Scientist: The target is a bacterial lysozyme: MGYGYLIPKNEWDIYKNGITKEIAEELFLRKVPRFQENVQSKIKVDINQNQFDALVLLCYNIGEGNFNSSSVLKLVNGGSAPVYGNNIDNAWLAWNKSQGKVMQGIIKRRKCELNVYHKGVYEKW

The starting nanobody is: QVQLVESGGGLVQAGGSLRLSCAASGFTSSDDPMGWYRQAPGKEREFVAAINDLVGSTYYADSVKGRFTISRDNAKNTVYLQMNSLKPEDTAVYYCAVVPASYDSEYGERIYWGQGTQVTVSS

Colleague: All structures here are modelled, so every effect on binding is a prediction, not a measurement.

Scientist: The first round changes the binder's glutamate 109 to asparagine, in CDR3, numbering sequentially along the chain. True or false: it binds less well than our reference, the starting design.

Colleague: False; it is predicted to bind about as well. The start has no reliable pose, whereas Asn109 rests against the target's Ser70 and Trp95 and hydrogen-bonds to Tyr84 and the Ser71 backbone. An amide suits those polar partners, but brings no clear gain, so the start remains the reference.

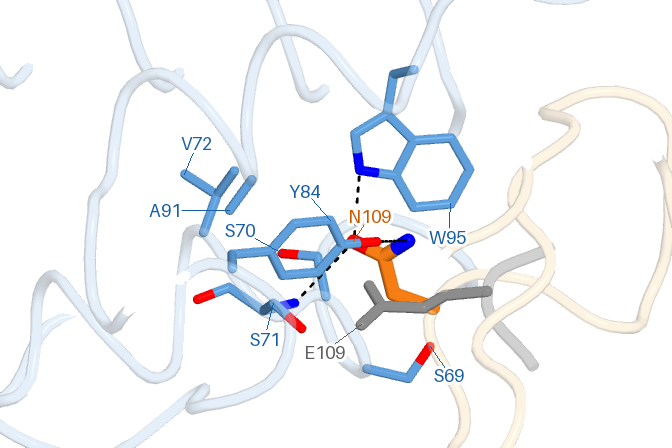
Glutamate 109 to asparagine, with the old side chain gray, the new one orange, and target residues including Ser71, Tyr84 and Trp95 blue. These views use one predicted model apiece and draw its polar contacts as dashes; the text goes by what most predictions agree on, which may be fewer bonds.

Scientist: Is affinity likely to rise or fall with alanine 50 to leucine in CDR2 and tyrosine 103 to phenylalanine in CDR3?

Colleague: Likely neither; predicted affinity holds. One edit adds hydrophobic bulk and the other removes a hydroxyl, but neither design has a dependable pose to interpret. The reference stays.

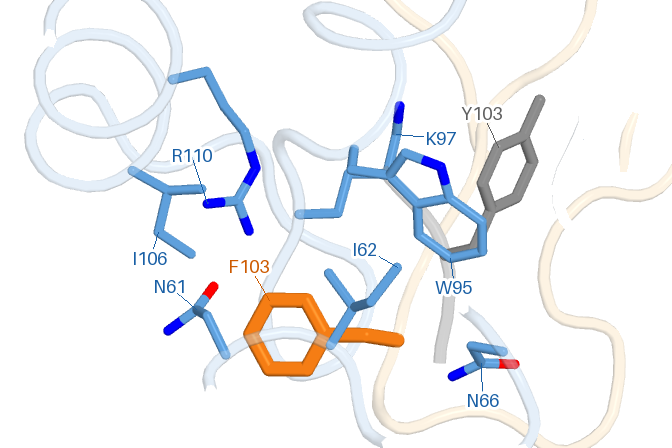
Tyrosine 103 to phenylalanine near target Ile62, Asn66 and Trp95, with the old binder laid onto the new pose.

Scientist: Is proline 33 to methionine in CDR1, with alanine 50 to tyrosine, an upgrade?

Colleague: No, it's a predicted downgrade. Both side chains grow, and CDR1 loses proline's backbone constraint. With the binder's placement uncertain, I can't blame a contact or either edit alone.

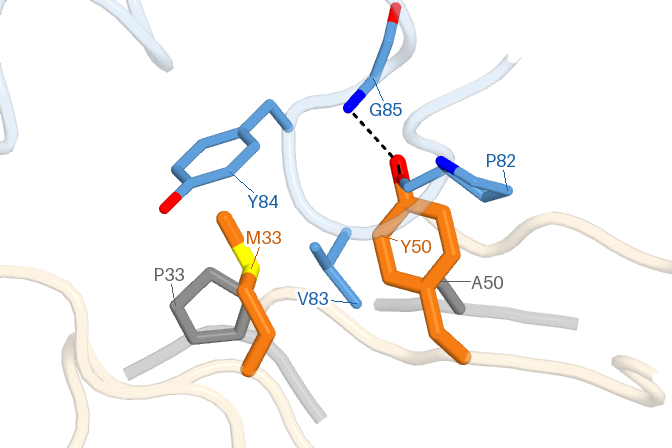
Proline 33 to methionine and alanine 50 to tyrosine, with target Pro82, Val83 and Tyr84.

Scientist: True or false: proline 33 to valine, alone, weakens binding relative to the reference.

Colleague: True, it is predicted to bind less well. Valine is close to proline in size, so the ring's hold on the loop may matter, though there are no trustworthy contacts to confirm that.

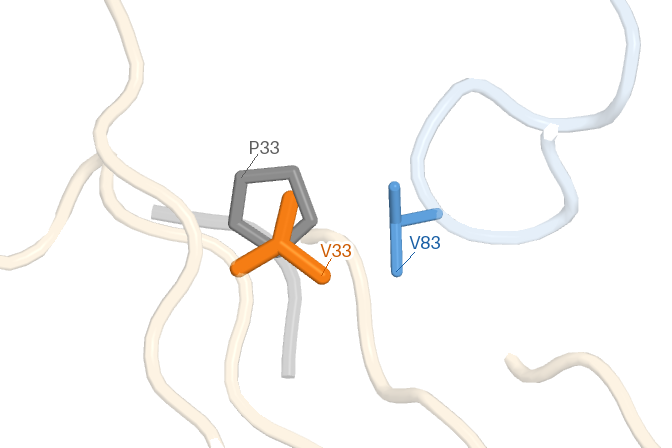
Proline 33 to valine, with target Val83.

Scientist: Should alanine 101 to tyrosine with serine 102 to glutamate, both in CDR3, gain or lose affinity?

Colleague: The pair is expected to lose affinity. It puts a large ring and a negative charge where two small residues sit. The pose remains unresolved, and so does the cause.

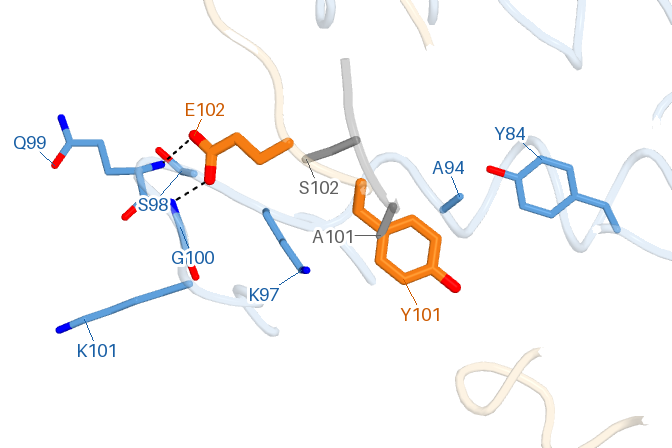
Alanine 101 to tyrosine and serine 102 to glutamate near target Tyr84, Ala94 and Lys97, with the old binder laid onto the new pose.

Scientist: Does proline 33 to phenylalanine improve on the reference?

Colleague: No, modelled binding is worse, again without a pose to explain it. Every variant replacing Pro33 has fallen behind, which suggests that hydrophobicity is no substitute for proline here.

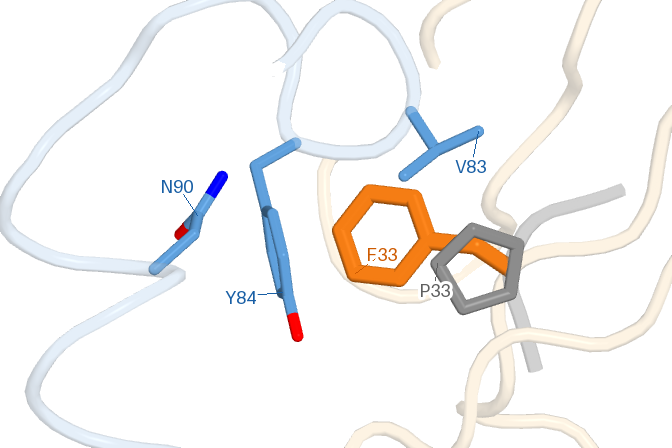
Proline 33 to phenylalanine, with target Val83, Tyr84 and Asn90.

Scientist: True or false: with aspartate 104 to glutamate in CDR3, the binder falls short of the reference.

Colleague: False; it is predicted to bind better, and now takes a well-defined pose. Glu104 lies against the target's Ser98 and Gln99, hydrogen-bonding to Ser98 and the Gln99 backbone. The charge is unchanged, so the extra methylene probably helps the carboxylate reach this target loop. This becomes the reference.

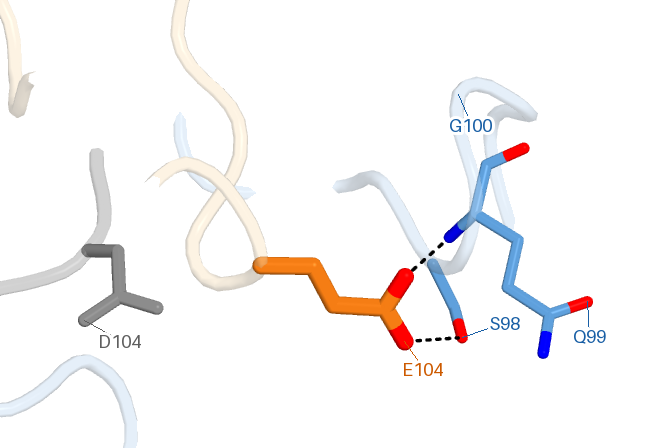
Aspartate 104 to glutamate near target Ser98, Gln99 and Gly100, with the old binder laid onto the new pose.

Scientist: Which way does affinity move with alanine 101 to proline?

Colleague: Probably neither way; computed binding is about the same. Proline sits against the target's Ala94 and Trp95 just as alanine does, so either compact side chain seems to fit. The binder's Tyr103 loses its packing against Trp95, with no evident net cost. The reference keeps Ala101.

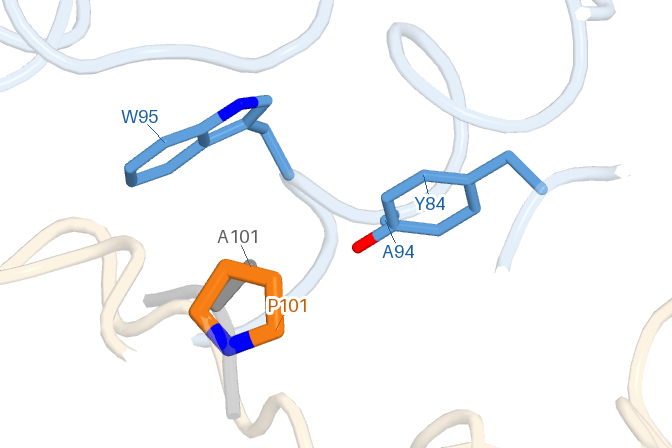
Alanine 101 to proline, with target Tyr84, Ala94 and Trp95.

Scientist: Is tyrosine 103 to proline an upgrade?

Colleague: Yes, it's a predicted upgrade. Tyr103 leans on the target's Ile62, Trp95 and Ile106. Pro103 gives up Ile106, keeps the others, and gains a hydrogen bond from its backbone to target Asn66. Proline may hold CDR3 in a shape that presents that backbone well, outweighing the lost aromatic surface. It joins Glu104 in the reference.

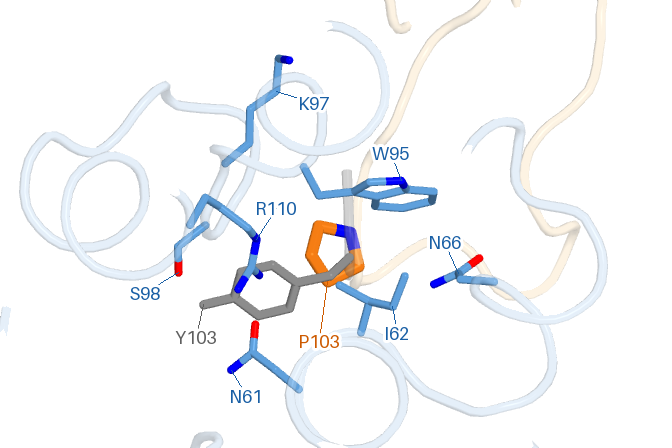
Tyrosine 103 to proline, with target Ile62, Asn66 and Trp95.

Scientist: True or false: valine 99 to threonine with serine 102 to aspartate, both in CDR3, weakens binding.

Colleague: True, according to the prediction. Val99 packs against the target's Val83, while Thr99 only grazes Val83 and Tyr84. Binder residue 102 makes little contact either way. The binder's Glu109 also trades its backbone hydrogen bond to target Ser69 for a bond to Tyr84. Putting a hydroxyl at a hydrophobic contact is a plausible cost, but this round doesn't isolate it. Neither edit is kept.

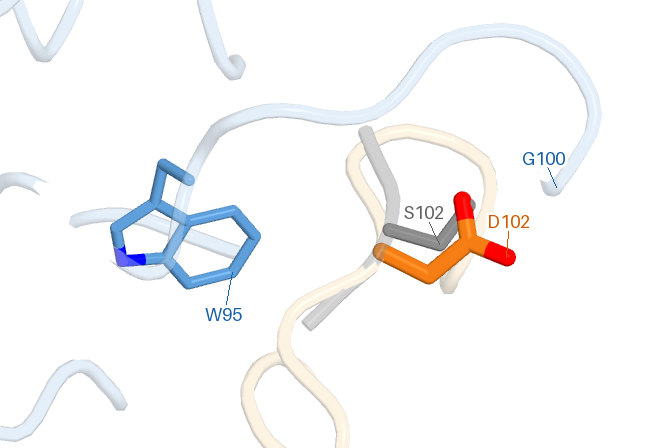
Serine 102 to aspartate, with target Trp95 and Gly100.

Scientist: Would you expect a gain or a loss from aspartate 53 to threonine in CDR2, with glutamate 109 to aspartate?

Colleague: A gain in predicted affinity. Binder residue 53 has no lasting target contact in either form. Asp109 keeps glutamate's packing against the target's Ser70, Ser71 and Trp95 and its hydrogen bonds to Ser71. It loses the bond to Ser69, but now touches and hydrogen-bonds to Tyr84.

The backbones of binder Glu106 and Tyr107 also gain bonds to target Asn66, while the binder's Pro33, Pro103 and Glu104 lose packing against Val83, Ile62 and Ser98 respectively. The shorter acid may reseat CDR3, though Thr53 could contribute indirectly. Both edits enter the reference.

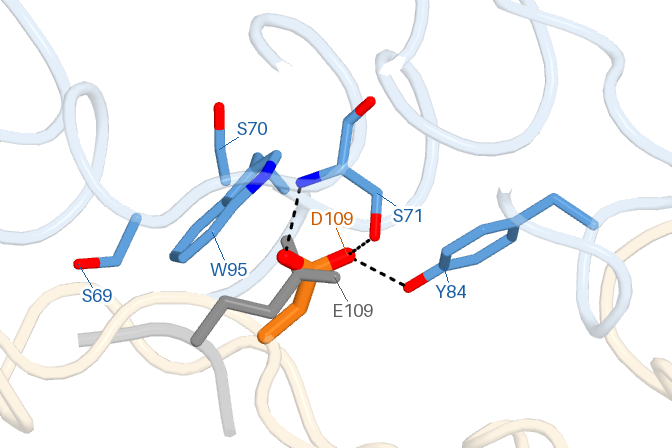
Glutamate 109 to aspartate, with target Ser69, Ser70, Ser71, Tyr84 and Trp95.

Scientist: Is changing glutamate 104 to aspartate an upgrade in this setting?

Colleague: No, it's a computed downgrade. Either acid hydrogen-bonds to the target's Gln99 backbone, but the binder's Glu106 loses its backbone bond to target Asn66. Perhaps the shorter side chain reaches Gln99 only by tugging on the rest of the loop. Glu104 stays.

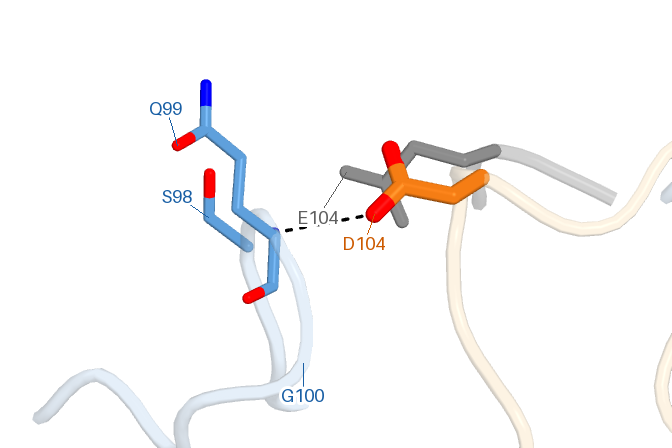
Glutamate 104 to aspartate, with target Ser98, Gln99 and Gly100.

Scientist: True or false: proline 103 to alanine with tyrosine 107 to serine, both in CDR3, leaves binding below the reference.

Colleague: True, modelled binding drops. Ala103 keeps the backbone bond to the target's Asn66, but contacts Ile62 where proline now meets Lys97. Ser107 only brushes Asn66 and Ser69, losing tyrosine's backbone bond to Asn66, and binder Glu106 loses its own too. New packing of binder Val99 against Tyr84 and binder Glu104 against Ser98 doesn't compensate. These side chains may help position the backbone, though their effects can't be separated. The reference stands.

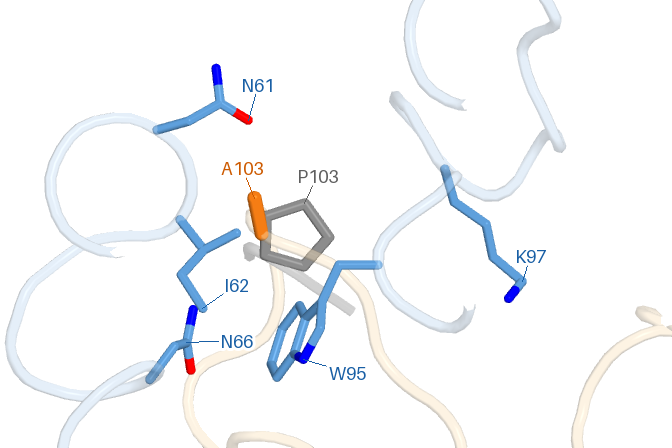
Proline 103 to alanine, with target Ile62, Asn66 and Lys97.

Scientist: How should affinity respond to valine 55 to serine in CDR2, with aspartate 109 to threonine?

Colleague: It is predicted to fall sharply. In the reference, Val55 rests on the target's Asn90, and Asp109 bonds to the target's Ser71 and Tyr84. With both replaced, no credible pose remains. Losing the carboxylate may unmoor CDR3, and serine offers less packing surface than valine; either or both could be responsible. Both edits are dropped.

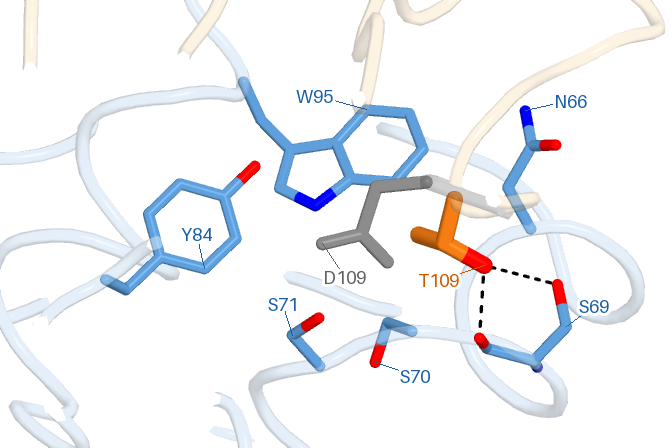
Aspartate 109 to threonine, with target Ser70, Ser71, Tyr84 and Trp95.

Scientist: Is proline 100 to isoleucine in CDR3, with serine 102 to aspartate, a step up?

Colleague: Yes, predicted binding improves, and both edits are kept. The contacts don't readily explain it: binder residue 100 has no persistent target contact, and 102 only skims the target's Asn66 and Trp95, before and after. The binder's Val99 gains packing against target Tyr84, while its Phe47 and Tyr59 lose Val83 and its Asp109 loses Ser70. Removing proline may let the loop settle differently. Asp102 also appears in a losing pair, so its own value is unclear.

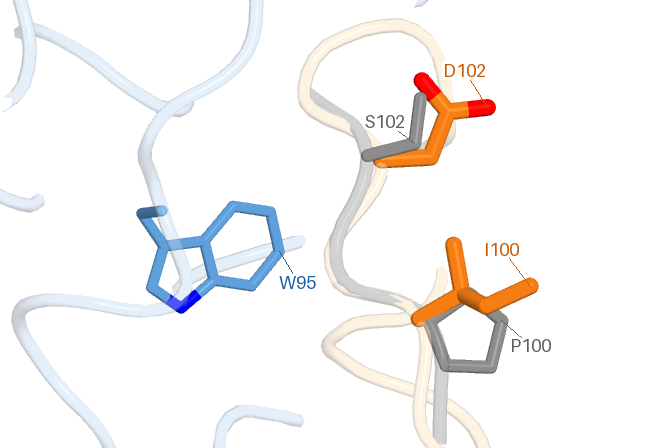
Proline 100 to isoleucine and serine 102 to aspartate, with target Trp95.

Scientist: Which design is best overall?

Colleague: The one carrying Thr53, Ile100, Asp102, Pro103, Glu104 and Asp109: QVQLVESGGGLVQAGGSLRLSCAASGFTSSDDPMGWYRQAPGKEREFVAAINTLVGSTYYADSVKGRFTISRDNAKNTVYLQMNSLKPEDTAVYYCAVVIADPESEYGDRIYWGQGTQVTVSS

It is predicted to bind far better than the start, with a confidently modelled interface.

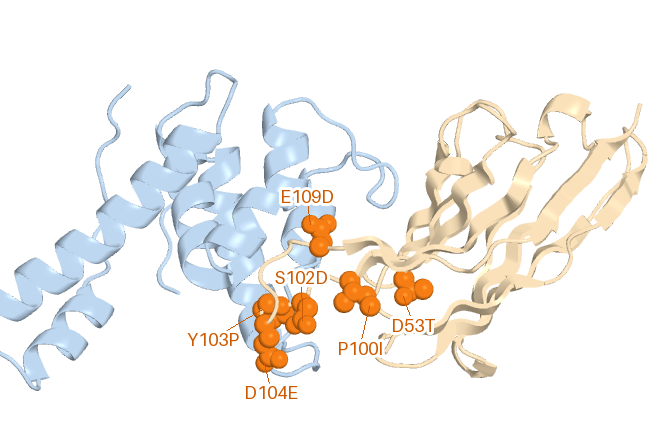
The final complex, with the target pale blue, the binder pale orange, and side chains that differ from the start as orange spheres.

Scientist: So what does this target want from a binder?

Colleague: The predictions favor a CDR3 that offers its backbone, at residues 103 and 105 through 108, to the target's helical Asn66. They favor proline at 103, the longer acid at 104 to reach target Gln99, and, on evidence from paired edits, the shorter acid at 109 beside target Ser71, Tyr84 and Trp95.

Compact nonpolar side chains supply packing: binder Pro33, Ala50 and Val99 against the target's Val83 and Tyr84 patch, and binder Ala101 against Ala94 and Trp95. Around them, the binder's Asp32 forms a salt bridge with Lys97, its Val55 and Tyr59 meet Asn90, and its Phe27 and framework Phe47 cover Gly100 and Pro82, though none of these is tested alone.

The predictions argue against replacing Pro33 or shortening Glu104. Less certainly, since the edits come in pairs, they disfavor polar residues at binder positions 55 and 99, a bulky ring at 101, alanine at 103, serine at 107 and threonine at 109.